# Side-chain chemistry of an antibody against ribosome-binding factor A

How does an antibody grip a surface that is both greasy and charged? This site on ribosome-binding factor A from Elusimicrobiota sets hydrophobic helix residues beside a glutamate and a stretch rich in arginine and lysine. A binder has to cover the nonpolar parts without stranding polar groups away from water. All structures and outcomes here come from prediction, and real binding may differ.

Target: MIDRIKRLEALFLEEISTIISKMISTGSFKGFVTITGVRISKDLRTAQVRYSVFGSVEDRITTQEKLSILRSEIGAMLRHRLHLKRIPSFTFVYDDTPEKASKVETIFSVIEKEKNADK

Starting antibody Fv: VH: QVQLVQSGGGVVQPRRSLRLSCAASGFTFSGSGMHWVRQAPGKGLEWVAVIGGLLGVTYYADSVKGRFTVSRDNSKNTLYLQMNSLRAEDTSVYYCARNLVINPDDFNQDELLDTWGQGTLVTVSS VL: QPVLTQPPSASGSPGQRVTISCSGSSSNIGDGDVNWYQQLPGTAPKLLIYSNNKRPSGVPDRFSGSKSGTSASLAISGLQSEDEAVYYCAASESRNPFAVVFGGGTKLTVL

Structure prediction before any mutation:
Amino acid sequence: MIDRIKRLEALFLEEISTIISKMISTGSFKGFVTITGVRISKDLRTAQVRYSVFGSVEDRITTQEKLSILRSEIGAMLRHRLHLKRIPSFTFVYDDTPEKASKVETIFSVIEKEKNADK
Amino acid sequence: QVQLVQSGGGVVQPRRSLRLSCAASGFTFSGSGMHWVRQAPGKGLEWVAVIGGLLGVTYYADSVKGRFTVSRDNSKNTLYLQMNSLRAEDTSVYYCARNLVINPDDFNQDELLDTWGQGTLVTVSS
Amino acid sequence: QPVLTQPPSASGSPGQRVTISCSGSSSNIGDGDVNWYQQLPGTAPKLLIYSNNKRPSGVPDRFSGSKSGTSASLAISGLQSEDEAVYYCAASESRNPFAVVFGGGTKLTVL
Repeated sequence: MIDRIKRLEALFLEEISTIISKMISTGSFKGFVTITGVRISKDLRTAQVRYSVFGSVEDRITTQEKLSILRSEIGAMLRHRLHLKRIPSFTFVYDDTPEKASKVETIFSVIEKEKNADK
Repeated sequence: QVQLVQSGGGVVQPRRSLRLSCAASGFTFSGSGMHWVRQAPGKGLEWVAVIGGLLGVTYYADSVKGRFTVSRDNSKNTLYLQMNSLRAEDTSVYYCARNLVINPDDFNQDELLDTWGQGTLVTVSS
Repeated sequence: QPVLTQPPSASGSPGQRVTISCSGSSSNIGDGDVNWYQQLPGTAPKLLIYSNNKRPSGVPDRFSGSKSGTSASLAISGLQSEDEAVYYCAASESRNPFAVVFGGGTKLTVL
């Protein structure tokens, strides 16, 4: 049985992703922003929202600043969508896992090309 | 000093349109949510609409939904209310008001209308 | 029929203490903060009390607010003639936290 916190984390991930997707469609971000995870504290007072940005370093920096400024407004939208009076305060935490995975793929591609060239 | 200065009211026939303006100064307008609140003559306050500061998301009271549109021009520090298909019951003094965020880390802060415009009378009569 | 219920009127003599009640539900006052607005005759409303019991700069300390359960109260001590105004309580509604719900207003008369 999924515990209460894990259920809430999944729900927050889904709903915050929807909010971010709408913001992207209206041009609020220059890079592609993806919500990759939510962690809620045991006392339900705080949370971390993990995100990634596919774009330039400037796009990443601008996105971090914009998300930091927009935290409370996004929170209020989340409260509205979920019909909740109270939610944990969250911060946005950058997740570089997709970039690390992409770099690994590139390295394997180079190694494979070298092996083929020897044949 | 924080100020909200309103304009655009008047007398108008039913089913016609009117646009109200609310010019802001003395604060970062683009970061502030803004509300419209109205008051029919001799009556209490009725919330009408809100527009978010940076995201520009709008919400409306059921009594005006589909007829009124709130908008903002952050380059002019101006809030607007476009009122279409006006009815006699829309006759009111219309106020613009600023939402103040006291603690940006408190996502559960309710809307707080700390600064109000002077009011604009709209009269809908035949 | 306002979502928040206030007595339509209240009165007191100079120097007395007057309280104005505001009754709501679990979906507004019960789960949120109450703000109070003062509207002097012929003027726009002015923020008087926020976050249930806090005063903005410039509001005298004879104005105080409290909240218990689904009800709130505004108290005015040392009543003065310039306190004659209409007082509105306000809260958010859980279905739409961006919306503001007002009480019907209480007209305070200073005798």

Numbering runs sequentially along each chain. Antibody residues are labelled heavy or light, and all other residues belong to the target.

## 1. Heavy L54E + V101I + D110E

In the starting design, heavy Leu54 rests on Ile69 and Leu70, heavy Val101 has no consistent contact, and heavy Asp110 forms a salt bridge with Arg79. Changing all three is predicted to be neutral, so the start remains the current lead.

Heavy Glu54 keeps both contacts and adds a backbone hydrogen bond to Glu73, while heavy Ile101 grazes Ser72. Heavy Glu110 loses its salt bridge, and light Asp31 gains one with Lys85. Gains and losses may cancel.

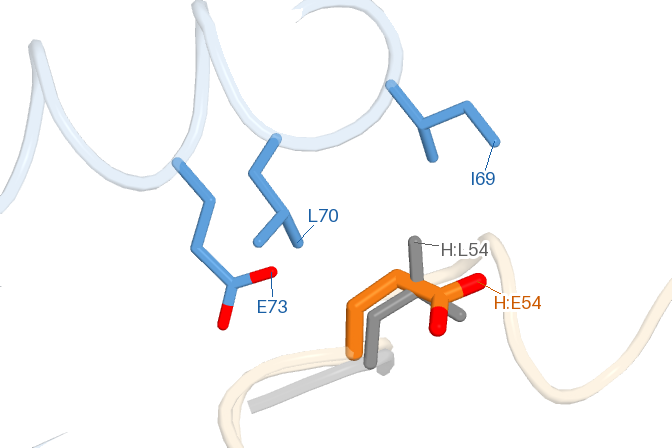
Heavy L54E beside Ile69, Leu70 and Glu73, with the old side chain gray, the new one orange and target residues blue. Each close-up shows one of several predicted models, with close polar atoms joined by dashes; the description keeps to bonds found in a majority of the models.

## 2. Heavy L54H

Histidine replaces the leucine lying against Ile69 and Leu70. The change is predicted to be beneficial and becomes the current lead.

Heavy His54 keeps those neighbours, leans on Glu73 and makes a backbone hydrogen bond to it. Light Asp31 pairs with Lys85, though it and heavy Asn108 lose backbone bonds to Arg86. Variant 1 also gains the Glu73 bond and Lys85 pairing, so the advantage may lie in a polar ring that covers hydrophobic surface without putting negative charge near Glu73.

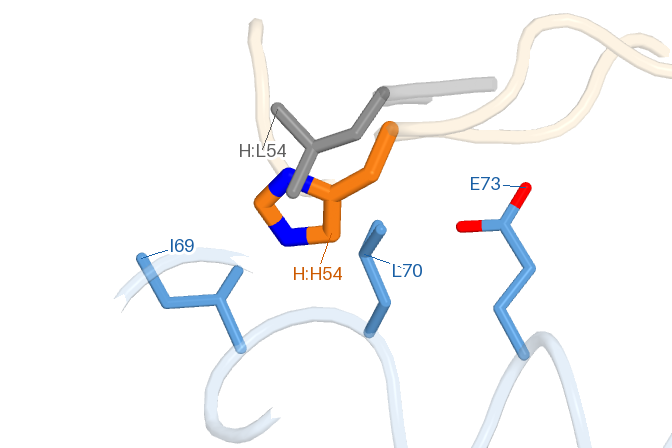
Heavy L54H with Ile69, Leu70 and Glu73.

## 3. Heavy L55N

Heavy Leu55, here changed to asparagine, nestles against Met23, Leu70 and Glu73, with a backbone hydrogen bond to Glu73. The predicted effect is strongly deleterious.

No reliable binding pose emerges. A small polar amide is probably a poor substitute for leucine against methionine and leucine side chains.

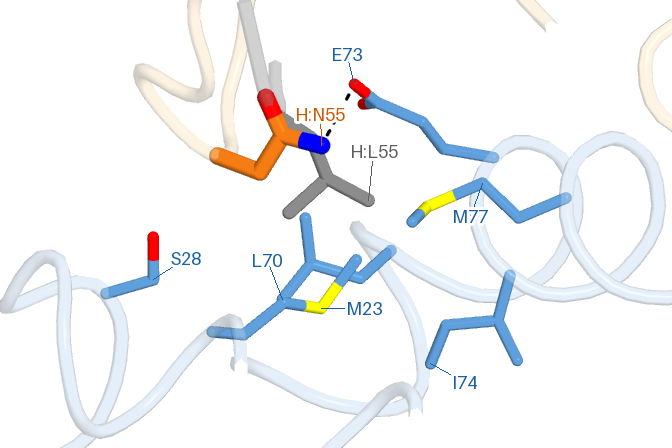
Heavy L55N among Met23, Leu70, Glu73, Ile74 and Met77.

## 4. Heavy V101K

Lysine goes in for heavy Val101, which has no lasting contact with the target. This is predicted to be neutral and is not kept.

Heavy Lys101 only brushes Ser72, as isoleucine does, suggesting that the position is too peripheral to matter much.

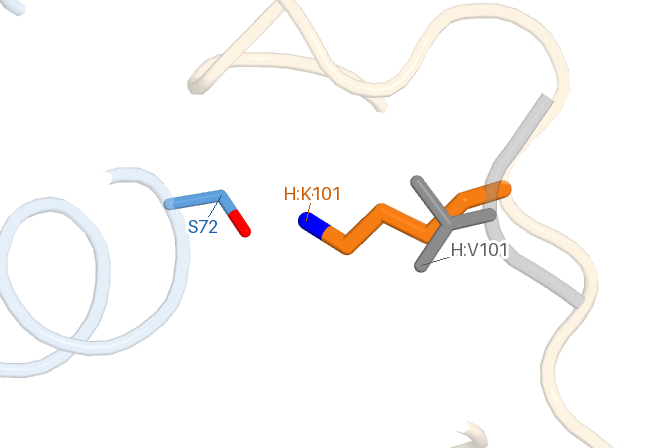
Heavy V101K near Ser72.

## 5. Heavy N108Y

Heavy Asn108 lies against Arg86 and hydrogen-bonds to the backbone of Ile87. Swapping it for tyrosine is predicted to be strongly deleterious.

The complex has no trustworthy arrangement to inspect. A long aromatic side chain probably cannot reproduce the short amide's bond to the target backbone.

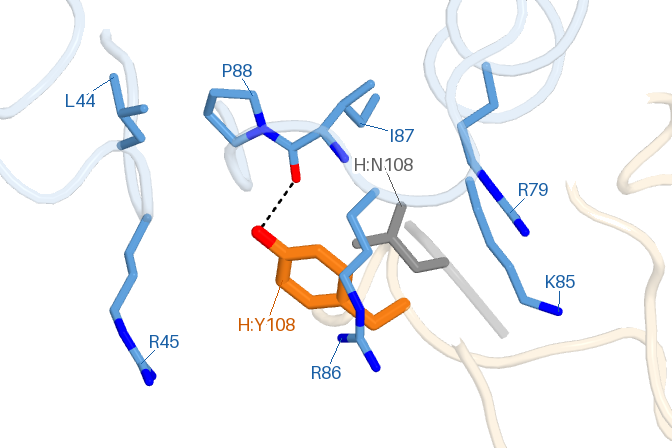
Heavy N108Y with Arg79, Lys85, Arg86, Ile87 and Pro88.

## 6. Light P97T

Threonine replaces light Pro97, which touches Arg79 and His80. A beneficial effect is predicted, and the variant takes over as the current lead.

Light Thr97 touches only Arg79, and light Asn96 also leaves His80. Around Lys85, heavy Asp110 takes over the salt bridge from light Asp31, while light Asn28 and light Ser92 gain backbone hydrogen bonds. Removing proline's constraint may let the loop settle better around this lysine.

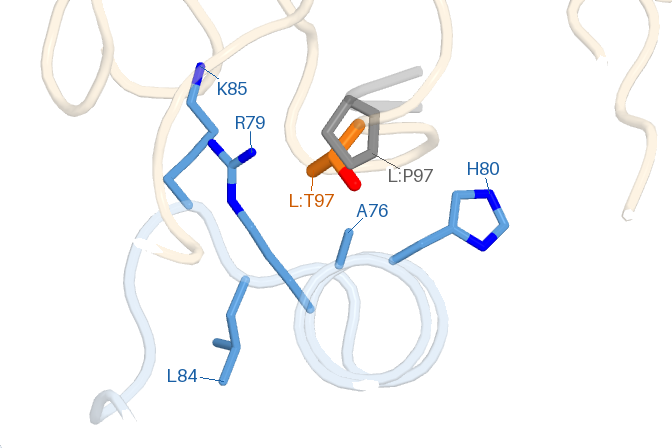
Light P97T with Arg79, His80 and Lys85.

## 7. Light D31Q

Light Asp31 now rests against Lys85 without a salt bridge. Changing it to glutamine is predicted to be neutral, leaving the current lead in place.

Light Gln31 keeps that contact, so its charge appears dispensable. The three Lys85 interactions gained in variant 6 disappear. In possible compensation, heavy Tyr59 hydrogen-bonds to His80, light Asn96 returns to His80, and heavy Asn108 meets Arg79.

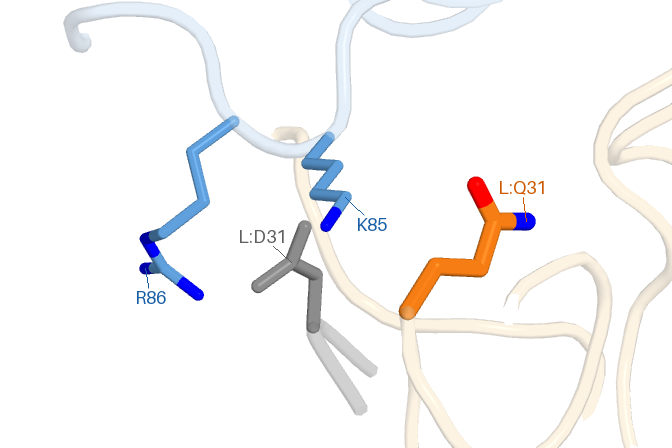
Light D31Q beside Lys85 and Arg86.

## 8. Heavy L55K + V57L + P104I

Heavy Leu55 sits against Met23, Leu70 and Glu73, heavy Val57 covers Met77, and heavy Pro104 skims Arg71 and Ser72. Together, the changes are predicted to be strongly deleterious.

Heavy Lys55 gives up the packing and backbone bond, merely grazing Ser28 and Glu73. Heavy Leu57 and heavy Ile104 keep their predecessors' contacts, but the Lys85 interactions from variant 6 vanish. Lost hydrophobic packing at heavy 55 would fit variant 3, although no change is isolated here.

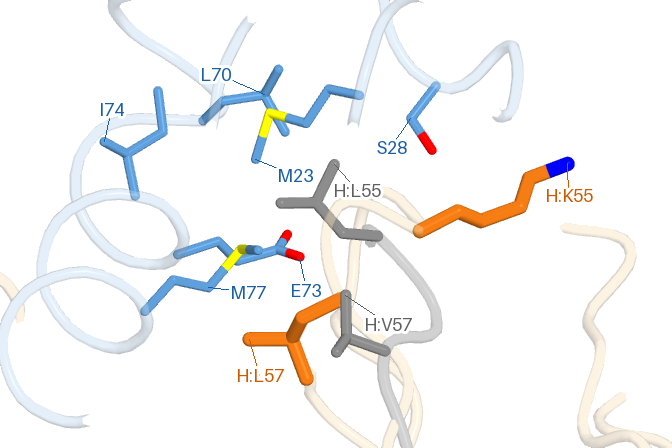
Heavy L55K + V57L with Met23, Ser28, Leu70, Glu73 and Met77.

## 9. Heavy V57T + light D31Q + light S94P

Heavy Val57 contacts Met77, while light Asp31 and light Ser94 both touch Lys85. This combination is predicted to be beneficial, and all three changes enter the current lead.

Every new residue retains its predecessor's contact, and light Pro94 adds a backbone hydrogen bond to His83. Proline may hold the loop in a suitable shape, while threonine preserves valine's branching. Light D31Q is neutral alone, which points toward the other changes or their combination without singling one out.

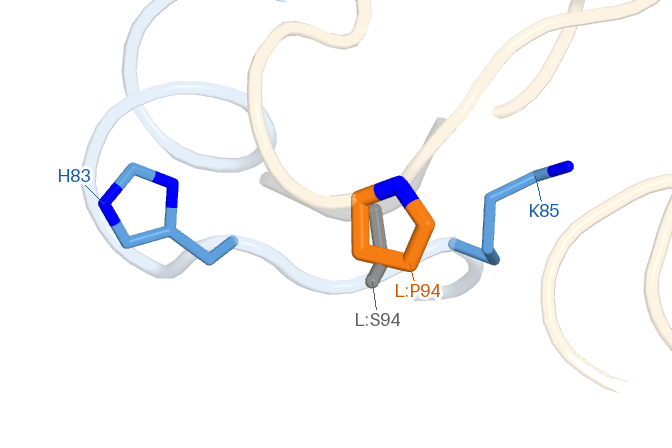
Light S94P beside His83 and Lys85.

## 10. Heavy H54Y + L55M + P104D

Heavy His54 covers Ile69 and Leu70, and heavy Leu55 now touches Met23, Leu70, Glu73 and Met77. Both make backbone bonds to Glu73, while heavy Pro104 grazes Arg71 and Ser72. The prediction for replacing all three is strongly deleterious.

Heavy Tyr54 and heavy Asp104 keep the old contacts. Heavy Met55 loses Leu70, and light Asn28 loses its Lys85 bond. These modest shifts do not explain so large a drop. Variant 8 also removes heavy Pro104, so altered loop shape is another possibility.

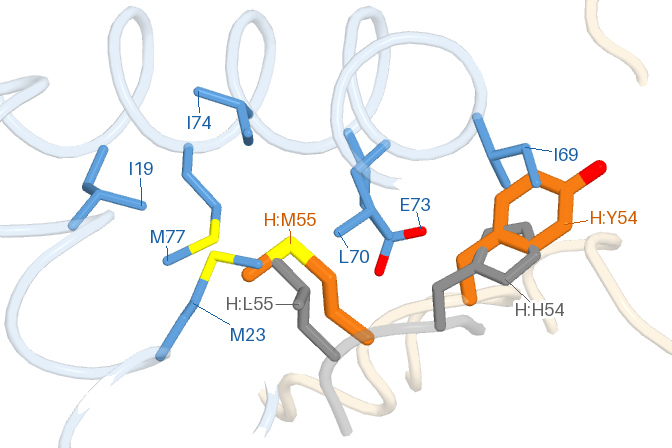
Heavy H54Y + L55M with Met23, Ile69, Leu70, Glu73 and Met77.

## 11. Light S92G

Light Ser92 hydrogen-bonds to Lys85 through both backbone and side chain. Trimming it to glycine is predicted to be deleterious.

Light Gly92 has no stable contact. Light Asn28 loses its Lys85 bond and light Pro94 leaves His83 and Lys85, although light Asn96 gains contact with His80. Losing the hydroxyl and adding flexibility probably loosens the neighbourhood.

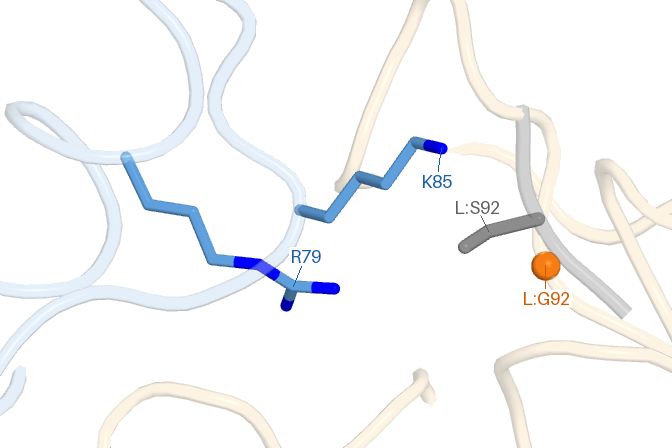
Light S92G with Arg79 and Lys85.

## 12. Light S92Y

Tyrosine now replaces the same serine with its two bonds to Lys85. This too is predicted to be deleterious.

Light Tyr92 lies against Lys85 but makes neither bond, and light Asn28 again loses its own. At Arg79, heavy Phe107 gains a backbone bond, while heavy Asn108 loses one and heavy Asp110 loses its salt bridge. Both replacements suggest that this spot suits a hydroxyl held close to the backbone.

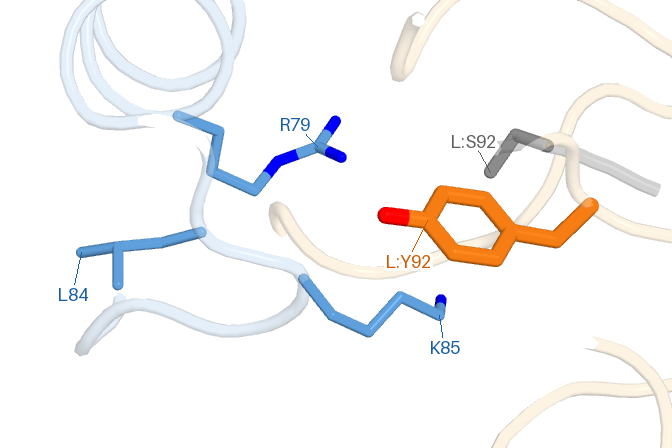
Light S92Y with Arg79, Leu84 and Lys85.

## 13. Heavy N108V

Heavy Asn108 touches Arg86, bonds to the Ile87 backbone and now also has a backbone bond to Arg79. Valine in its place is predicted to be strongly deleterious.

As with tyrosine, no dependable pose results. Since small and large replacements both fare badly, the missing amide is a likelier cause than bulk alone.

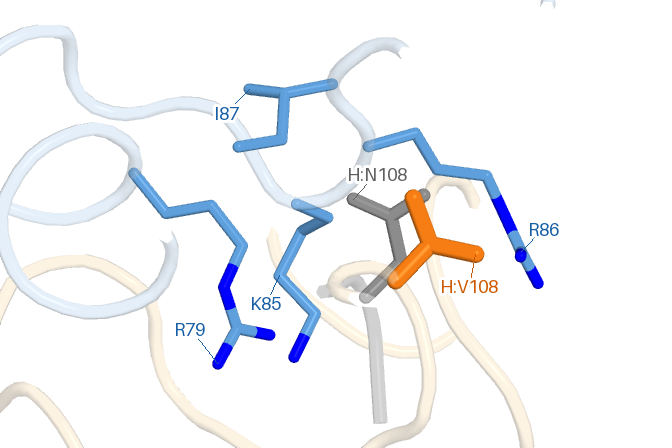
Heavy N108V with Arg79, Lys85, Arg86 and Ile87.

## 14. Light S27Q

Glutamine replaces light Ser27, which only skims Lys85. The predicted result is neutral, so the current lead stands.

Light Gln27 stays equally marginal, consistent with a tolerant edge position. Light Asn28 loses its Lys85 bond at no evident cost.

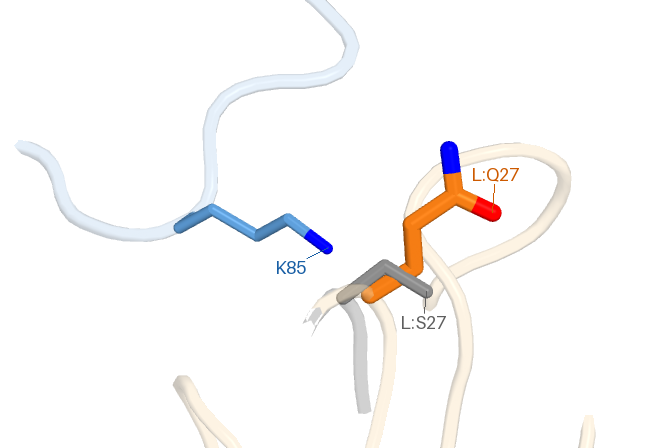
Light S27Q near Lys85.

## What the predictions favor

The best design is variant 9, carrying heavy L54H + V57T and light D31Q + S94P + P97T. It is predicted to be far better than the start, with a confidently modelled interface.

Final sequence: VH: QVQLVQSGGGVVQPRRSLRLSCAASGFTFSGSGMHWVRQAPGKGLEWVAVIGGHLGTTYYADSVKGRFTVSRDNSKNTLYLQMNSLRAEDTSVYYCARNLVINPDDFNQDELLDTWGQGTLVTVSS VL: QPVLTQPPSASGSPGQRVTISCSGSSSNIGQGDVNWYQQLPGTAPKLLIYSNNKRPSGVPDRFSGSKSGTSASLAISGLQSEDEAVYYCAASEPRNTFAVVFGGGTKLTVL

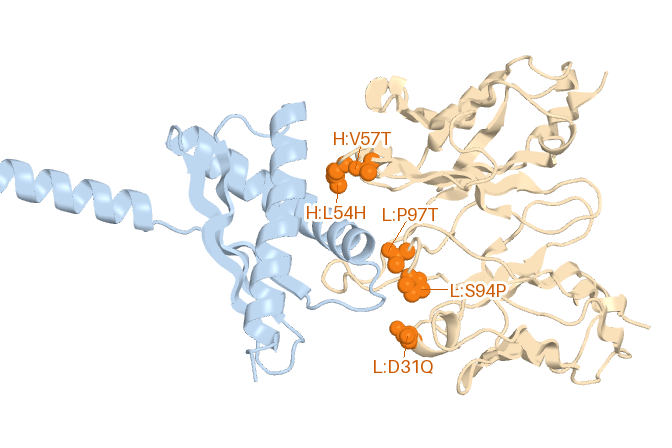
The final complex, with the target pale blue, the antibody pale orange and side chains that differ from the start as orange spheres.

On the helical patch, the predictions favor leucine at heavy 55 against Met23, Leu70 and Met77, with histidine at heavy 54 next to Glu73. Heavy Phe107 spans Arg71, Ser72, Gly75, Ile87, Ser89 and Phe90, light Phe98 covers Ala76, Met77 and His80, and heavy Asp105 pairs with Arg71. These last three are never changed, so their importance is inferred from contacts alone.

Along the basic stretch, the predictions favor short, well-placed polar groups: the heavy Asn108 amide for the Ile87 backbone and the light Ser92 hydroxyl for Lys85. Heavy Asp110 pairs with Arg79 and Lys85, though it is not shown to be essential. Threonine is preferred to proline at light 97, while heavy 101 and light 27 and 31 tolerate the changes tried.

The choices to avoid, on these predictions, are polar or charged side chains at heavy 55, loss of the amide at heavy 108, and removal or enlargement of the serine side chain at light 92.